An arginine stands out on this target, because it is the only basic residue in a patch otherwise made of loops, small polar groups, exposed hydrophobics and a single glutamate. The target is the tyrosine-protein kinase ephrin type A/B receptor-like domain-containing protein from Rotaria, or possibly one domain of it. Nothing here was measured at the bench: the structures and the effects on binding are all computed predictions.

Target sequence: MFSTALFCLLLVKLTSASLCPAGTYQTNDGTTLGAACFNCPIGTYNEYSGSSGCKRCPSGAYCPTVAAKGYFNCPAGTYQPNSGVISAEACIDCPIGTYNEYSGSSGCKKCPSGAYCPTVAAKGYFNCPAGTYQPNSGVISAEACIDCPVGTYNEYSGSSGCKKCPTGYSCIDRINRIPLPSMG

The binder was a 67-residue minibinder built from three helices.

Starting binder sequence: DEFEEIDRRLAEATQIKDPKERRAKKIALFEEYLRLARELHRQYPGHGGIALQVELLEEEIARLRAR

Backbone model:
């Protein structure tokens, strides 16, 4: 006689010779349980009928229920490098200086040059404004955006550098190049 | 039974809005789950699915505590 705990945690109702359905499997471990369909443990899943086992939940995902037929992705702004993860709480917030725009990720991207990522669990980044630049990646604050040096300018946000002010122009606002007037 | 009750309580805990409270509650429930899974493993030491459940619960508790 099987224990009540085994029936509740791991077994579906015993079935005759038919394939075990998705979310379950038939073990070939040589015990008296050989005809039984077992539920996939939490942290695993099985998408196919007739399986002899279950797959670990993939990295970037979690499998919170027994007899899972699939998995849930960790949301954008989070990641999980490990397989076999059970709960959404195990999805890790991207640290400051990084971001992740996609669900189901095993890691986060460094904030790109010309930008900053000031929050945890960032789904994206903020550009340094026009007239400033940032050559380094992984930057965490707007205060790290550097004013363009004298004699240079930057008309666009998100720049890793500034342009040299061209001959015949004034770049005093560090954003625009303005034609110098001709002297009459 | 005990497993059904823990599954129900895990579903309830998922609805807790405060992340620290939710994590703490889930750790406690996974520890109860692990205790029962270990007992079942002693009864059926050759069953690979039970052994895998113990392993995954141990790993999950460690992950949640590391936060």

In the starting model, the target's arginine, R56, sat between two binder glutamates, E55 and E59 on helix 3, and formed a salt bridge with each. At the other end of the site, the target's E89 was held the same way by R22 and K26 on binder helix 2. Between these charged ends lay a greasier stretch. The binder's F30 covered the target's I86 and S87, its Y33 rested on L9 and I42, and its L56 lay over G43 and G84. Helix 3 also gripped the target's exposed backbone through side-chain hydrogen bonds: Q53 to I42, E60 to I86 and S87, and R63 to G84. R67, at the binder's C-terminus, did the same with E89 and C91.

The first edit was D1N, at the binder's N-terminal loop. Honestly, the variant looked like a wash, with predicted affinity about equal to that of the starting design, which remained the current lead. D1 had only grazed the target's T4, A5 and C8, and N1 made no lasting contact at all. Those three neighbors carry no charge, so removing the aspartate's charge probably cost little.

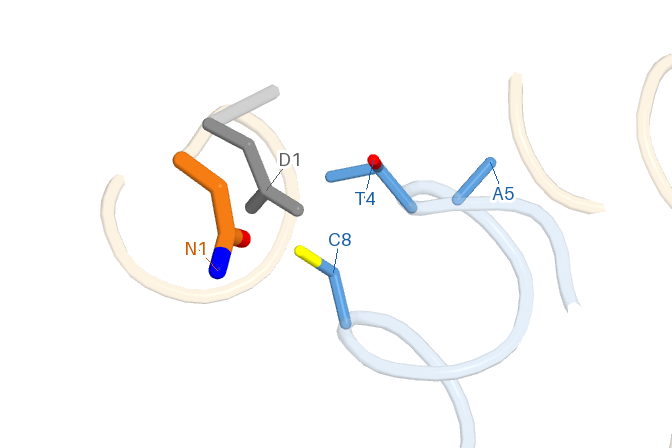
Close-up of D1N with the old side chain in gray, the new one in orange and the target's T4, A5 and C8 in blue. In every panel, a dashed line is a polar contact in that particular model; the description keeps to bonds found in a majority of the models.

Next came H47F, in the loop leading into helix 3. Set against the current lead, the variant's predicted affinity came out far behind, and the lead was kept. H47 had lain against the target's F38. Phenylalanine keeps an aromatic ring there but gives up histidine's polar nitrogens, so the ring alone was apparently not enough. The variant's modelled pose was too uncertain to say what F47 touched.

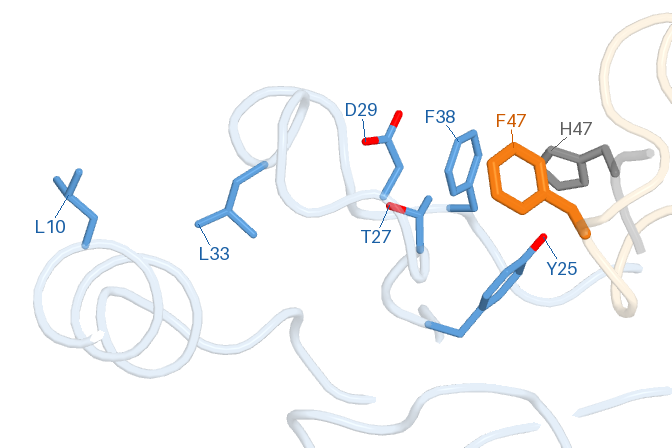
Close-up of H47F, with the target's L10, Y25, T27, D29, L33 and F38.

Let's talk about R22F, on helix 2. It was predicted to hurt binding badly, so the current lead stayed in place. R22 had packed against the target's E89 and formed a salt bridge with it. Phenylalanine has no charge to offer a glutamate, which is the likeliest reason for the loss. The model did not settle on a trustworthy arrangement for F22, so its new contacts are unknown.

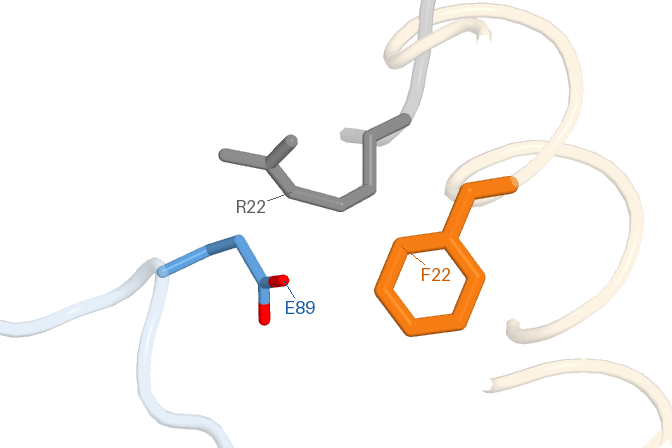
Close-up of R22F, with the target's E89.

H47L returned to the loop position facing the target's F38. Carrying this edit, the binder was probably much weaker than the current lead, which was not replaced. The histidine's packing on F38 was again the contact at stake, and again the variant gave no reliable pose to compare with it. Leucine is greasy like phenylalanine but has no ring. What the two replacements share is the loss of histidine's polarity, so that polarity may be what this spot needs.

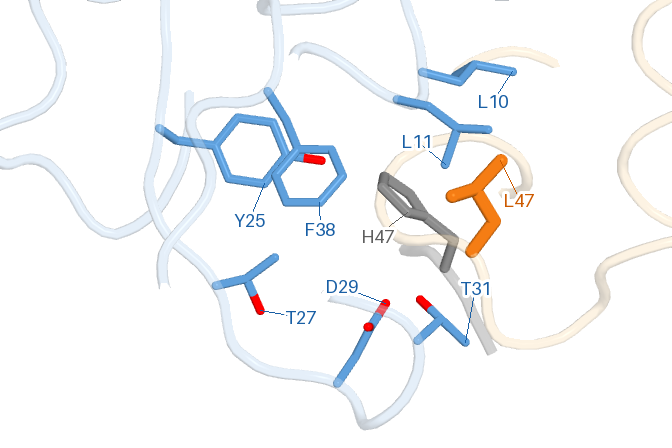
Close-up of H47L, with the target's L10, L11, Y25, T27, D29, T31 and F38.

R67E reversed the charge at the binder's C-terminal residue. Honestly, the variant looked like a large step backward in predicted binding, and the current lead was retained. R67 had hydrogen-bonded through its side chain to the backbone of the target's E89 and C91, and had packed against I92. A glutamate there would bring negative charge close to the target's own E89, and repulsion is a reasonable explanation. E67's actual contacts could not be read with any confidence.

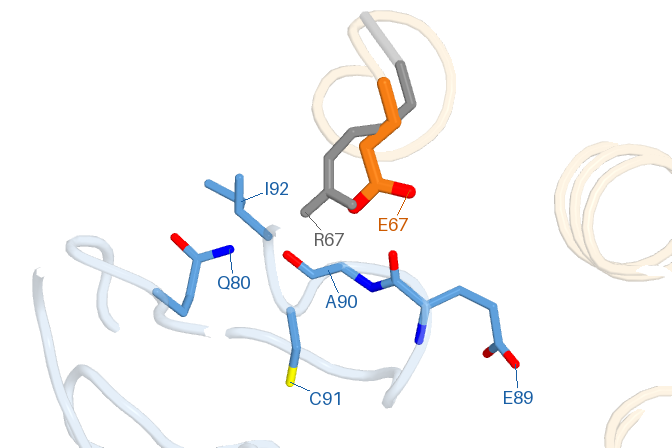
Close-up of R67E, the variant laid onto the earlier design's pose, with the target's Q80, E89, A90, C91 and I92.

E60M changed a residue in the middle of the helix 3 contact surface. The variant's predicted affinity came out far behind that of the current lead, which was carried on unchanged. E60 had been busy: its side chain hydrogen-bonded to the backbone of the target's I86 and S87 and to the S87 side chain, while also packing on I86. Methionine can pack on a hydrophobic neighbor but cannot replace those hydrogen bonds, which probably explains the drop. No dependable pose emerged for M60.

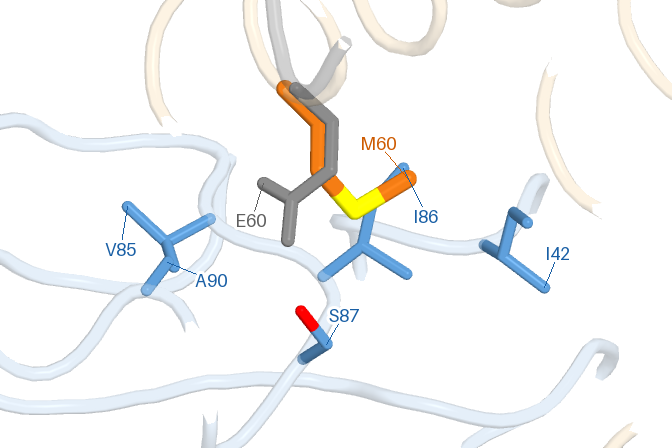
Close-up of E60M, the variant laid onto the earlier design's pose, with the target's I42, V85, I86, S87 and A90.

Let's talk about K26F, one helical turn along from R22. It was predicted to help binding by a large margin, and the variant became the current lead. K26 had packed on the target's E89 and shared it with R22 in a pair of salt bridges. F26 gave up that charge pairing but packed on both S87 and E89, while R22 kept its own salt bridge to E89. Elsewhere, the binder's L52 lost its packing on T44. The likely reason for the gain is that a large aromatic surface was worth more here than a second positive charge on the same glutamate.

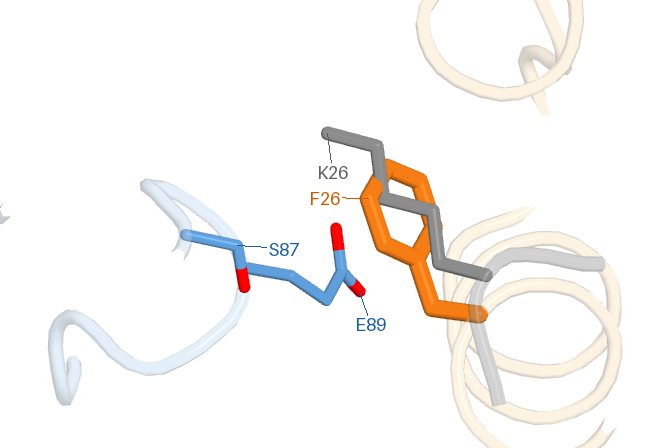
Close-up of K26F, with the target's S87 and E89.

P19N was made near the start of helix 2. Carrying it, the binder was probably no different from the current lead, which therefore stood. P19 had only brushed the target's E89, and N19 did no more than that. With so little contact before or after, a swap between two uncharged residues had little to act on.

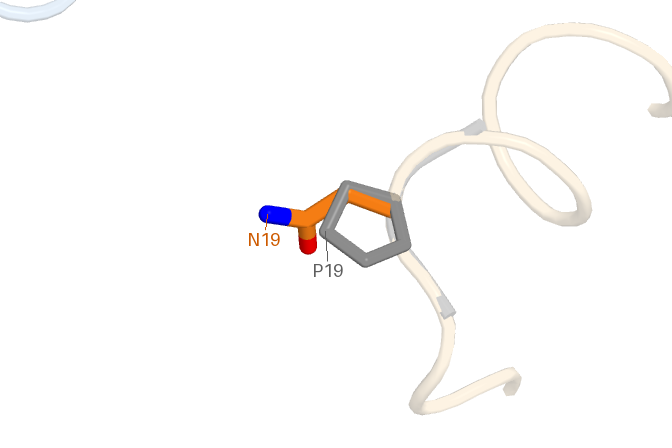
Close-up of P19N, where no target residue is close enough to be drawn.

Y44F removed a hydroxyl group from a loop residue after helix 2. Honestly, the variant looked like a wash in the predictions, and the current lead was not displaced. Y44 had no lasting contact with the target in that lead, whereas F44 packed on the target's F2 and L6. Those new contacts did not translate into a predicted gain, and the contact list does not say why.

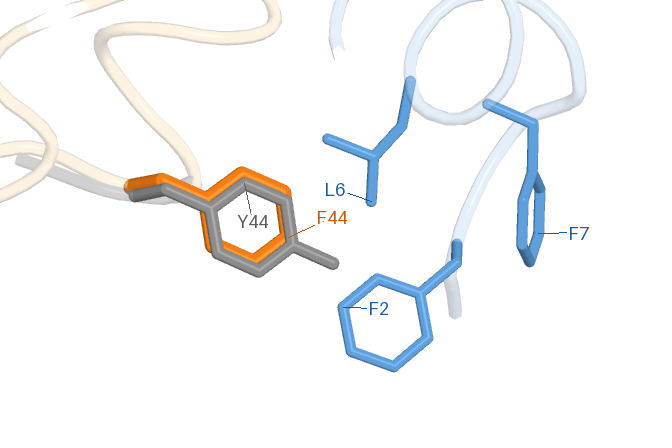
Close-up of Y44F, with the target's F2, L6 and F7.

G48T added a small, branched polar side chain at the start of helix 3. The predicted affinity of the variant came out even with the current lead, and the lead remained as it was. Neither G48 nor T48 held a stable contact with the target. That fits the flat result, since the added side chain had no partner there.

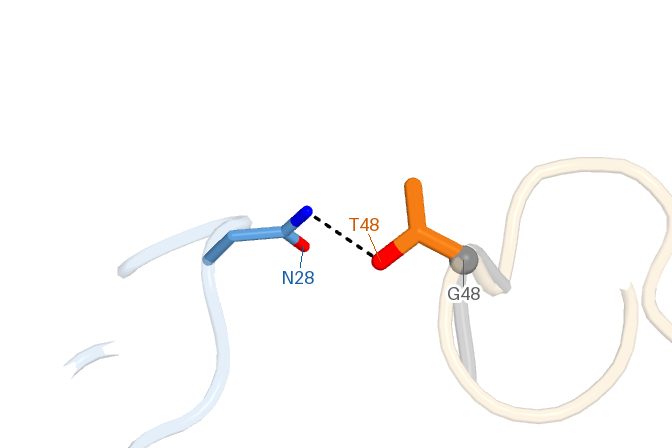
Close-up of G48T, with the target's N28.

Let's talk about D7L, on helix 1. It was predicted to help binding, by a clear margin though not a huge one, and the variant took over as the current lead. D7 had made no steady contact with the target. L7 packed on I42 and V66, two hydrophobic residues that gain nothing from a nearby aspartate. Swapping an idle charge for a greasy side chain beside them probably accounts for the improvement.

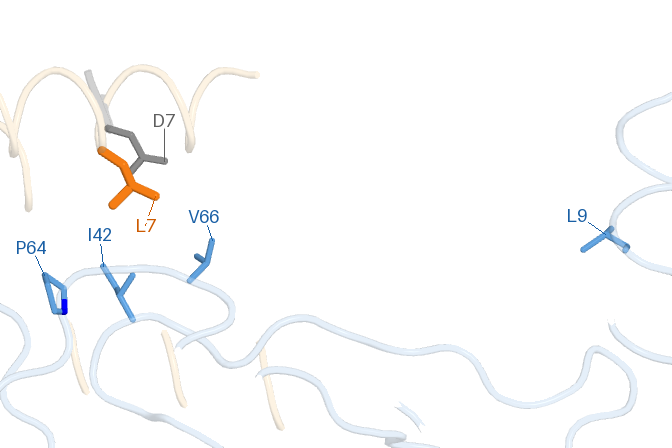
Close-up of D7L, with the target's L9, I42, P64 and V66.

E59D shortened one of the two acidic residues facing the target's R56. Carrying it, the binder was probably no different from the current lead, which was kept. E59 had formed a salt bridge with R56, and the shorter D59 held no steady contact. Meanwhile, the binder's F3 picked up packing on L9, and its I50 on L10. Since E55 still formed its salt bridge with R56, the arginine was not left without a partner, which may be why the loss went unnoticed.

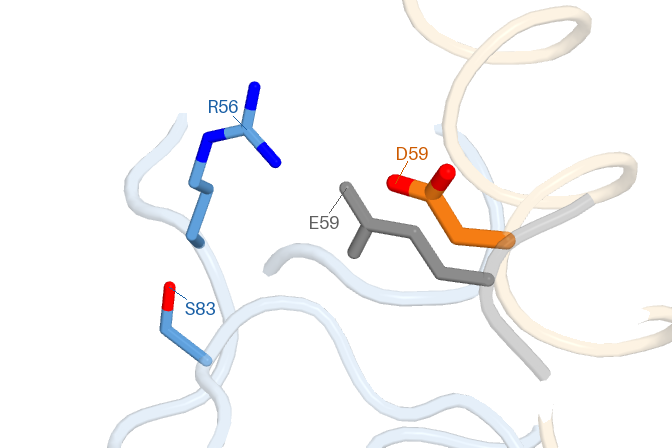
Close-up of E59D, with the target's R56 and S83.

E60M was then made again, this time on the newer lead carrying F26 and L7. Honestly, the variant still looked like a large step backward in predicted binding, and the lead did not change. This time the pose could be read. M60 packed on the target's I86, S87 and A90, but E60's hydrogen bonds to I86 and S87 were gone, and the binder's L64 lost its packing on A90. Extra greasy contact evidently did not make up for the lost polar ones.

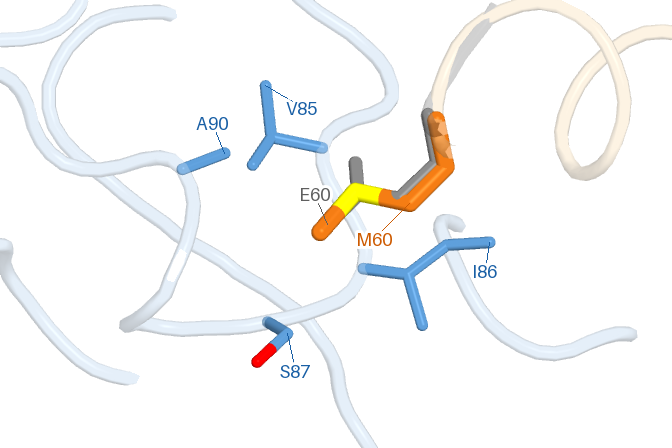
Close-up of E60M on the newer lead, with the target's V85, I86, S87 and A90.

Y33W enlarged an aromatic residue on helix 2. Set against the current lead, the variant's predicted affinity came out plainly behind, so the lead held. Y33 had packed on the target's I42, and W33 covered both I42 and V66. F3, L40 and I50 of the binder also gained packing, on L9, L6 and L10. In exchange, L7 lost its hold on I42 and V66, and L57 came away from I86. The bulkier tryptophan probably crowded L7 out of the patch they would have had to share.

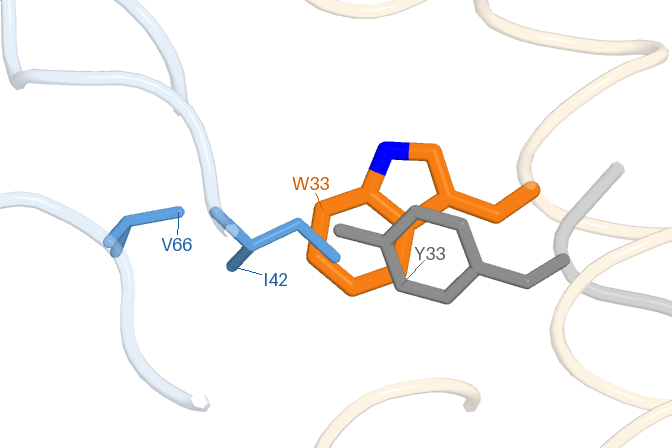
Close-up of Y33W, with the target's I42 and V66.

Let's talk about Q53I, on helix 3. It was predicted to hurt binding severely, and the current lead was left standing. Q53 had packed on the target's P41 and hydrogen-bonded through its side chain to the backbone of I42. I53 packed on L9 and P41 but could not make that hydrogen bond. F3 gained contacts with C8 and L9, and Y33 with L9, while L7 came off I42 and V66 and H47 came off F38. The missing hydrogen bond is the simplest explanation, though the wider rearrangement may have contributed.

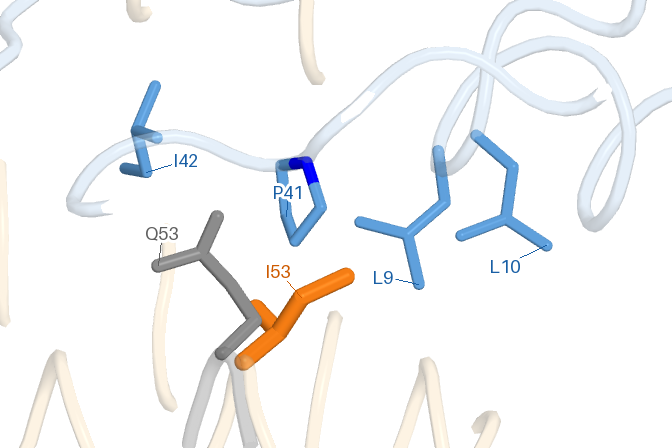
Close-up of Q53I, with the target's L9, L10, P41 and I42.

The best design overall was therefore the starting binder with two edits, K26F and D7L, and it was predicted to bind far better than the start.

Final binder sequence: DEFEEILRRLAEATQIKDPKERRAKFIALFEEYLRLARELHRQYPGHGGIALQVELLEEEIARLRAR

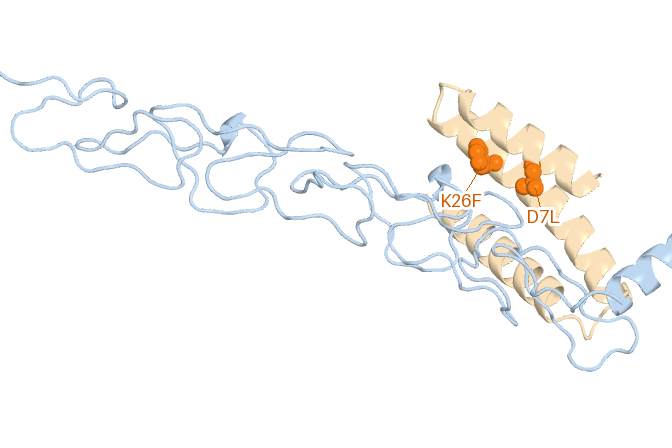
The whole final complex, with the target in pale blue, the binder in pale orange and the side chains that differ from the start as orange spheres.

Taken together, the predictions favor a binder that puts greasy side chains only where the target is greasy and keeps its polar grips elsewhere. The target's I42 and V66 favor a medium-sized hydrophobic at position 7, with tyrosine rather than tryptophan at 33 so that both side chains fit. S87 and E89 favor an aromatic at 26, provided a basic residue such as R22 still pairs with E89. Replacing R22 itself with phenylalanine was predicted to be very costly.

The exposed backbone from I86 to C91, and at I42, favors side chains that can hydrogen-bond: E60, Q53 and R67. Hydrophobic replacements at 60 and 53 fared badly, as did a reversed charge at 67. H47 is best left as histidine, since neither phenylalanine nor leucine could stand in for it, although the reason is less certain there because neither variant gave a clear pose.

R56 favors an acidic partner, but the predictions suggest that E59's salt bridge is expendable while E55 keeps its own. E55 was never changed, so its importance is only inferred. The same caution applies to F30, L56, R63 and L64, which carry much of the modelled contact but were not tested. Positions 1, 19, 44 and 48 tolerated the single edits tried there, and offer little obvious leverage on binding.